# Mutating a minibinder against a Comamonadaceae outer membrane protein

The target was an outer membrane beta-barrel protein from Comamonadaceae.

Target sequence: MKTMKFKFLALAALTCLSTTVMAQNIKGYIGFGGGSAFSSIKNTSTGNTSDYSTSSSVFFGGARINENFAVEAEYLSTGDFKDTGVHLKASGYGLSGVFSKPVGNWTFSGKVGLTSISTKLSATPGYVLTVPADQTKAGISFGGMIDYSFTQHAALRVALSSYDYEAGAGALSGRMGTLNVAGVFSF

Starting minibinder: DMEEYLNKELEKIIKYLRKEYPKASGKKRESIGYLIQMAEAALNNDVEAFIKALMNLLAVAAR

Folding the sequences together gives this model.
Amino acid sequence: MKTMKFKFLALAALTCLSTTVMAQNIKGYIGFGGGSAFSSIKNTSTGNTSDYSTSSSVFFGGARINENFAVEAEYLSTGDFKDTGVHLKASGYGLSGVFSKPVGNWTFSGKVGLTSISTKLSATPGYVLTVPADQTKAGISFGGMIDYSFTQHAALRVALSSYDYEAGAGALSGRMGTLNVAGVFSF
Amino acid sequence: DMEEYLNKELEKIIKYLRKEYPKASGKKRESIGYLIQMAEAALNNDVEAFIKALMNLLAVAAR
């Protein structure tokens, strides 16, 4: 199922990128920033959910195909989501299509993409993990961004994103949201 | 089926890019090389290799 979704999105991205590389109109950008990560973590054994927040960091790079479309890769990392006896940390990579509408110095964008999110569980003192500490899960991400361009080379981005994850061999699952502020630098 | 259709389309892209690769030079040739790597990774369902090749393509664009 996810293999088919990945191939479909990869084919779409390759078609667009190949066309743009042949036309030599790719404009590149990079960015980095941080903010908050949020998750409602579901314990699959009990069905209970709990809400957590921590820090987030993001680094990304993209190719602007035209004013309305870009392809963006990202790396994200979080602080610890903390609960009694266990901490969860997430990091991962993503590849997204970014759909944009520029209005003056503002650009309003949405993204949808594929991710590989790795989670790590750690036991606090006095507790023992009963599930695997590490898990990696492929998933779908989506989000929205607003960029304000100071110049043709520098912008400020506020981004709200959602990522799919699992931890502890599926014992914990949910979607992780992030709210980040980032600088974006275009070439 | 759908997966076989997607594989055939990916193979068409690879064939096209390999044909264009020796005709190009400089950044364009490097970019085509990474696009080939991306398409091969997609055929093999290798998300990590796909992202790595995309990151390299973006690095070429940034130079």

Every structure and outcome here came from computational prediction, and none was measured in an assay.

## 1. D1S

The D1S variant, set against the running best (at this point the starting design), was predicted to be a roughly equivalent binder. D1 sat in the loop at the binder's N-terminus and made no consistent contact with the target, and neither did the serine that replaced it. Removing a negative charge from a residue with no regular partner apparently mattered little. The mutation was not carried forward.

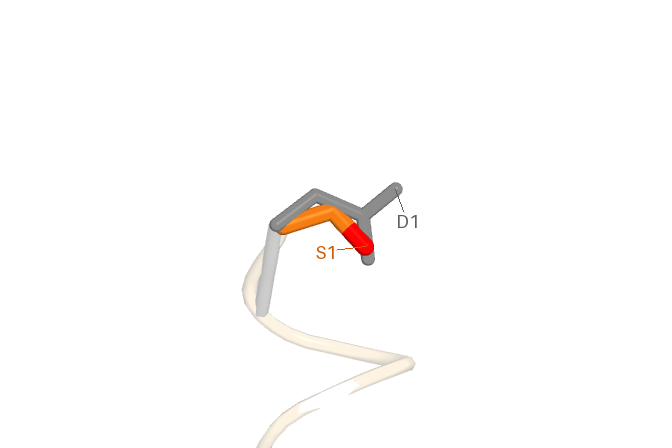
D1S with the old binder overlaid on the new pose, old side chain in gray and new in orange; target residues are blue in these close-ups, but none is near enough to be drawn here. In every panel, a dashed line is a polar contact in that particular model; the discussion ignores those that don't recur across predictions.

## 2. M38I

Following M38I, predicted binding to the target was reduced. M38, in the binder's second helix, had rested against L14 in the target's N-terminal helix. With isoleucine the complex could not be modelled reliably, so no new contacts could be assigned. Both residues are hydrophobic, but methionine is unbranched and flexible, whereas isoleucine branches next to the backbone. The fit against the target's leucine may therefore have depended on shape as well as on nonpolar character. M38 was retained.

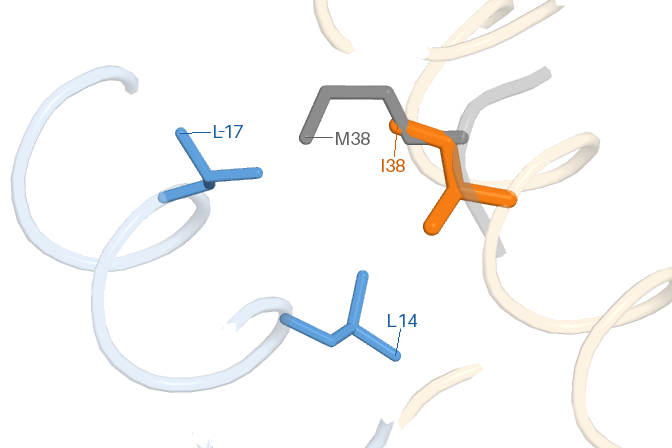
M38I, with target residues L14 and L17.

## 3. L35K

The L35K variant was expected to bind the target less well than the running best. L35, about a turn earlier in the binder's second helix, had nestled against target L17, S18 and V21. The lysine variant had no dependable binding arrangement. That patch is largely nonpolar and has no acidic side chain, so a lysine there would probably have had to give up water without gaining a countercharge. Leucine stayed in place.

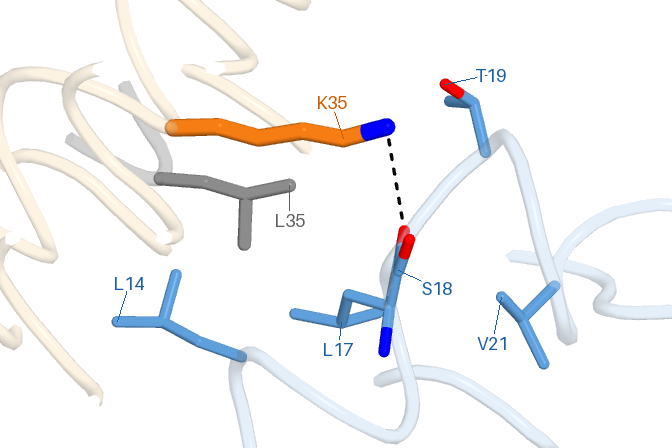
L35K, with target residues L14, L17, S18, T19 and V21.

## 4. L35W

The L35W variant, compared with the running best, was a weaker binder in the prediction. Leucine's contacts with target L17, S18 and V21 again gave way to an uncertain placement of the binder. Tryptophan is hydrophobic and uncharged, so charge could not be the whole explanation at this position. Its broad, rigid ring system was plausibly too large for the space between the binder and target helices. The mutation was dropped.

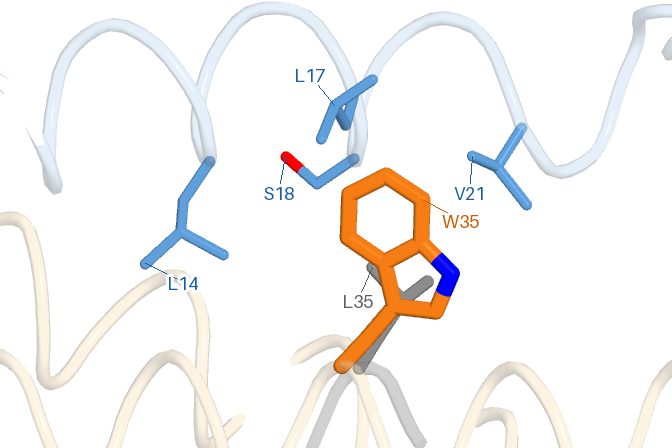
L35W, with target residues L14, L17, S18 and V21.

## 5. L35M

After L35M, modelled binding was reduced. Methionine is nonpolar and close to leucine in volume, yet this variant also failed to settle into a credible complex. Charged, bulky and conservative replacements had now all fared worse at binder position 35. Together they suggested that leucine's compact, forked end suited the surface formed by target L17, S18 and V21 particularly well, although no new contacts were available to confirm this. The starting design remained the running best.

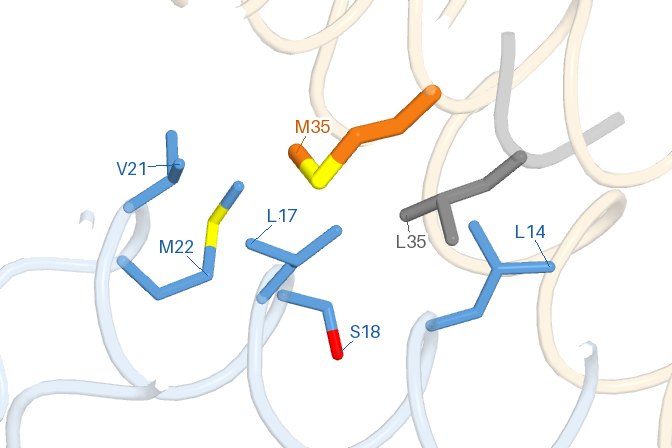
L35M, with target residues L14, L17, S18, V21 and M22.

## 6. I32D

The I32D variant was predicted to bind less well than the running best. I32, in the binder's second helix, had lain against target M22 at the end of the target's helix, a residue also contacted by binder Y16, E20 and K28. With aspartate, the binder's position on the target became uncertain. A short, charged side chain offers little surface to a methionine, and aspartate is also a poor helix former, so either effect could have contributed. I32 was kept.

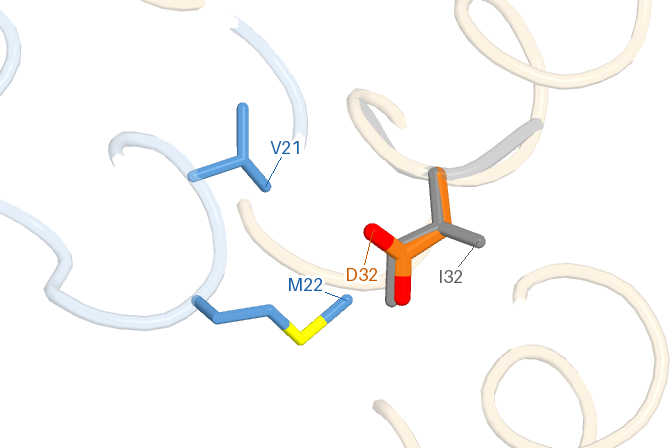
I32D overlaid on the earlier design's pose, with target residues V21 and M22.

## 7. L10W

The L10W variant, set against the running best, was computed to be a weaker binder. L10, in the binder's first helix, had made a leucine-to-leucine contact with target L11. No trustworthy complex emerged with tryptophan. The extra hydrophobic surface would have been useful only if there was room for it, and the large ring may have crowded either the target's helix or the binder's own core. The mutation was set aside.

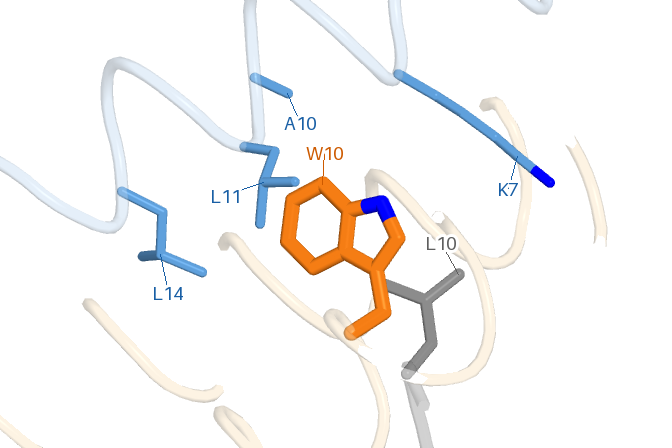
L10W, with target residues K7, A10, L11 and L14.

## 8. E3V

Following E3V, predicted binding was greatly enhanced. E3, near the start of the binder's first helix, had touched target M4 and formed a salt bridge with target K7. Valine gave up the salt bridge but lay against both residues. Hydrogen bonds also appeared elsewhere, from the backbone of binder A42 to target K7 and from binder N45 to target T3.

An exposed salt bridge is often worth little, because both charges are already well solvated by water. Valine probably made a better partner for the target's methionine and for the hydrocarbon stem of its lysine, and may have left the lysine's amino group freer to engage the binder's backbone. The E3V variant became the running best.

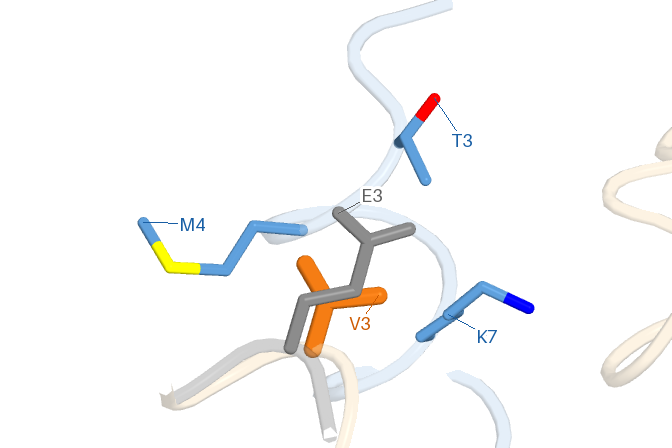
E3V, with target residues T3, M4 and K7.

## 9. I13V

The I13V variant was expected to bind the target much less well than the running best. In that design, I13 of the binder's first helix had sat against target L11. Valine, smaller by a single methylene group, only grazed target L11 and L14, and the hydrogen bond from binder N45 to target T3 disappeared. The shorter side chain probably left a gap, and the loss of a distant bond suggested that the binder had shifted along the interface as well. I13 was retained.

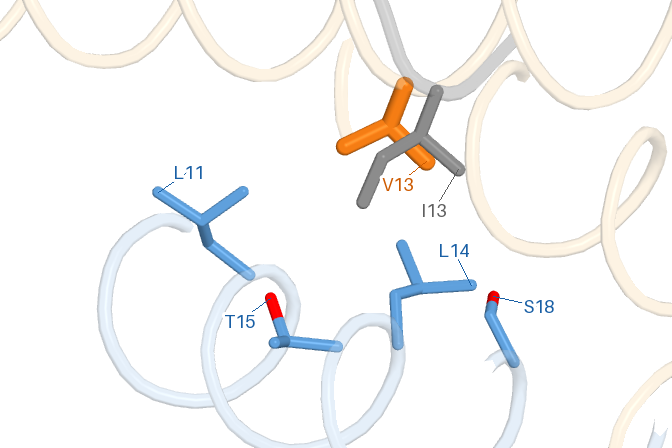
I13V, with target residues L11, L14, T15 and S18.

## 10. A42K

The A42K variant, relative to the running best, was a far weaker binder in the prediction. A42, late in the binder's second helix, had hydrogen-bonded to target K7 through its backbone. The lysine variant could not be placed on the target with any certainty. A backbone bond needs no particular side chain, but it does need a close approach. A long lysine could have obstructed that approach while bringing a positive charge near the target's own lysine. Alanine stayed.

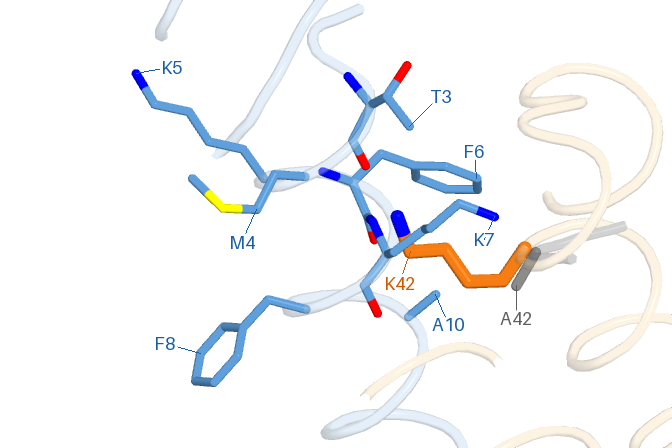
A42K overlaid on the earlier design's pose, with target residues T3, M4, K5, F6, K7, F8 and A10.

## 11. V47I

With V47I, modelled binding was enhanced. V47, early in the binder's third helix, had contacted target M1, F6 and Y93, bridging the target's N-terminal segment and a strand of its barrel. Isoleucine kept the same partners. New contacts formed elsewhere, between binder L6 and target M4, binder E48 and target Y93, and binder L57 and target I26.

Isoleucine preserves valine's branching and adds a methylene group. It may have filled the space by the target's aromatic rings more completely and seated the binder more snugly overall. V47I was carried forward alongside E3V in the new running best.

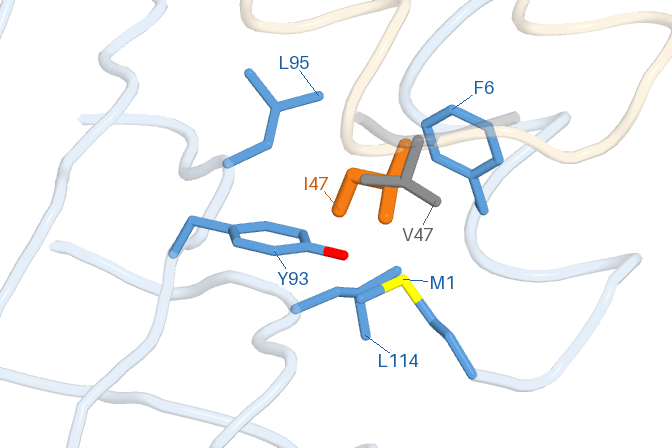
V47I, with target residues M1, F6, Y93, L95 and L114.

## 12. A39Q

The A39Q variant was predicted to bind far less well than the running best. A39, in the binder's second helix, had touched target L14, and glutamine still did so. The losses came elsewhere: binder V3 no longer met target M4, and binder I47 and E48 both came away from target Y93. A longer side chain in a spot suited to a methyl group could have acted as a wedge, displacing other parts of the binder. The mutation was not kept.

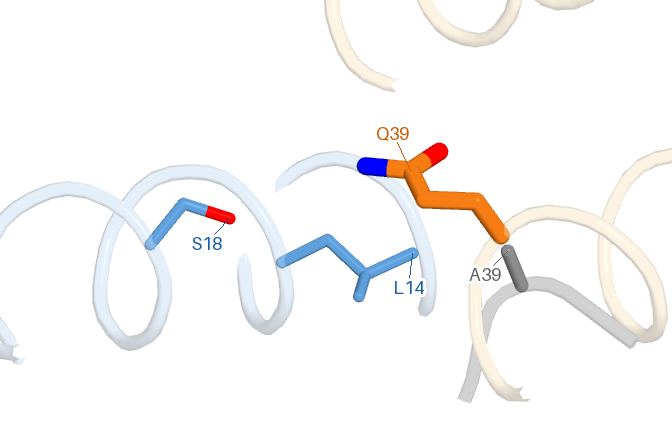
A39Q, with target residues L14 and S18.

## 13. M55F

The M55F variant, set against the running best, was computed to be a stronger binder. M55, in the binder's third helix, had lain on the barrel strands at target F59 and G61. Phenylalanine held those contacts and extended them to target F60 and Y75. Glycine has no side chain, so it leaves a shallow hollow on a sheet, here bordered by aromatic residues. A flat ring probably covered that hollow and met its neighbours better than methionine had. M55F joined E3V and V47I in the running best.

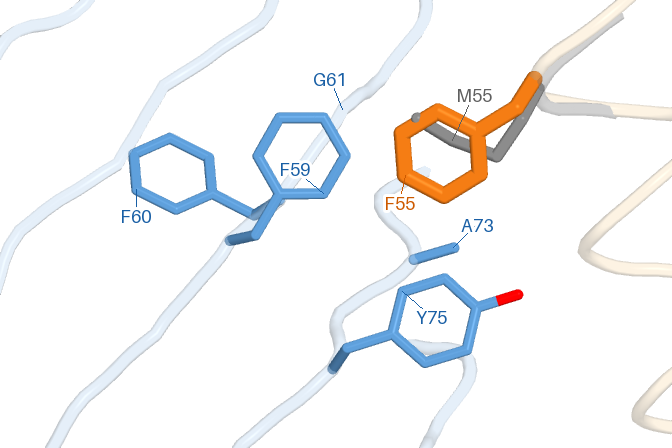
M55F, with target residues F59, F60, G61, A73 and Y75.

## 14. A39M

Following A39M, predicted binding was sharply reduced. Where the binder's alanine had fitted against target L14, methionine left the complex without a well-defined arrangement. A nonpolar side chain would ordinarily suit a leucine partner, yet methionine, like the polar glutamine before it, brought a large setback. Size was the likeliest common cause, with the helices apparently passing too close here for a long side chain. A39 was retained.

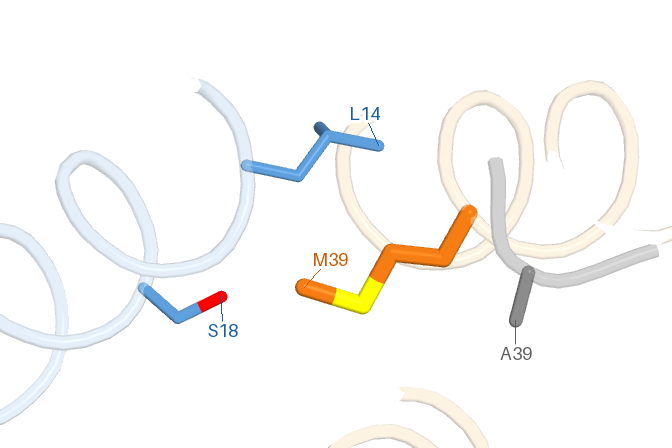
A39M, with target residues L14 and S18.

## 15. K28I

The K28I variant was expected to bind about as well as the running best. K28, early in the binder's second helix, had hydrogen-bonded to the backbone of target M22 and leaned against target M22 and Q24. Isoleucine kept only the contact with Q24. Binder Y16 also lost touch with target M22, as did binder A61 with target I26. The contacts did not explain why these losses cost so little, though interactions at this edge of the site may have been dispensable. The running best was unchanged.

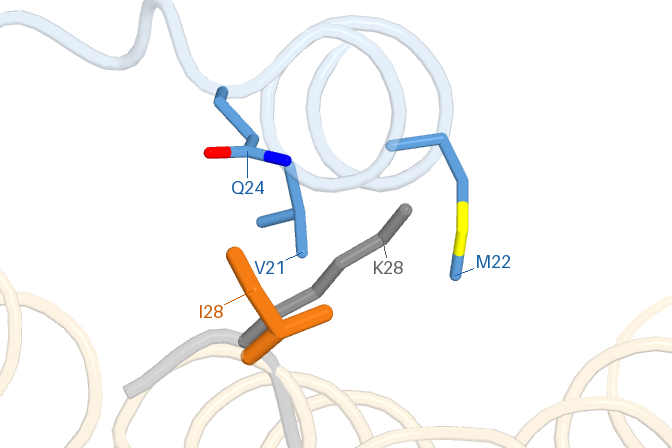
K28I, with target residues V21, M22 and Q24.

## 16. M38R

The M38R variant, compared with the running best, was predicted to be a much weaker binder. The binder's methionine had rested on target L14, whereas arginine yielded no convincing complex. Arginine is long and flexible too, but ends in a bulky charged group that is poorly suited to a leucine surface. Together with M38I, this suggested that the position needed both a nonpolar side chain and a shape like methionine's. The mutation was discarded.

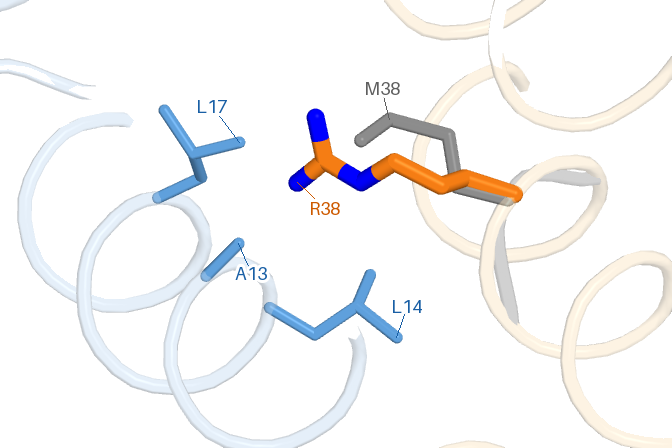
M38R overlaid on the earlier design's pose, with target residues A13, L14 and L17.

## The final design and what the target favors

The best design overall carried E3V, V47I and M55F. It was predicted to bind far better than the starting design, and its interface was modelled with confidence.

Final minibinder: DMVEYLNKELEKIIKYLRKEYPKASGKKRESIGYLIQMAEAALNNDIEAFIKALFNLLAVAAR

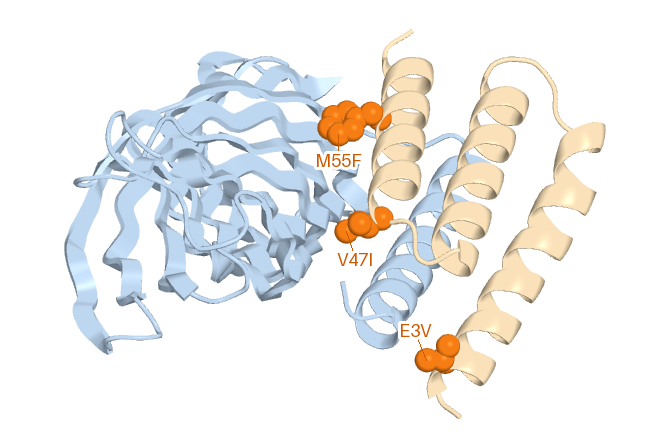
The whole final complex, with the target in pale blue, the binder in pale orange and the side chains that differ from the start as orange spheres.

The predictions favored a largely nonpolar binder that gripped the target's N-terminal helix with its first two helices and covered the barrel strands with its third. Along the target's helix, exact fit seemed to matter most. The preferred binder residues were L10 and I13 against target L11, M38 and a small A39 against target L14, L35 against target L17, S18 and V21, and I32 against target M22. Around target K7, the predictions favored valine over a salt-bridging glutamate at binder position 3, and alanine over lysine at 42, where the backbone made the bond.

Added bulk was favored on the barrel side, with isoleucine at binder position 47 against target F6 and Y93, and phenylalanine at 55 over target G61 and its aromatic neighbours. Binder F50 and L58 also contacted the strands but were never varied, while positions 1 and 28 each tolerated the substitution tried.

The predictions argued against charges at binder positions 32, 35, 38 and 42, tryptophan at 10 or 35, and long side chains at 39. Even conservative changes such as I13V, L35M and M38I were disfavored, so hydrophobicity without the matching shape appeared insufficient along the target's helix.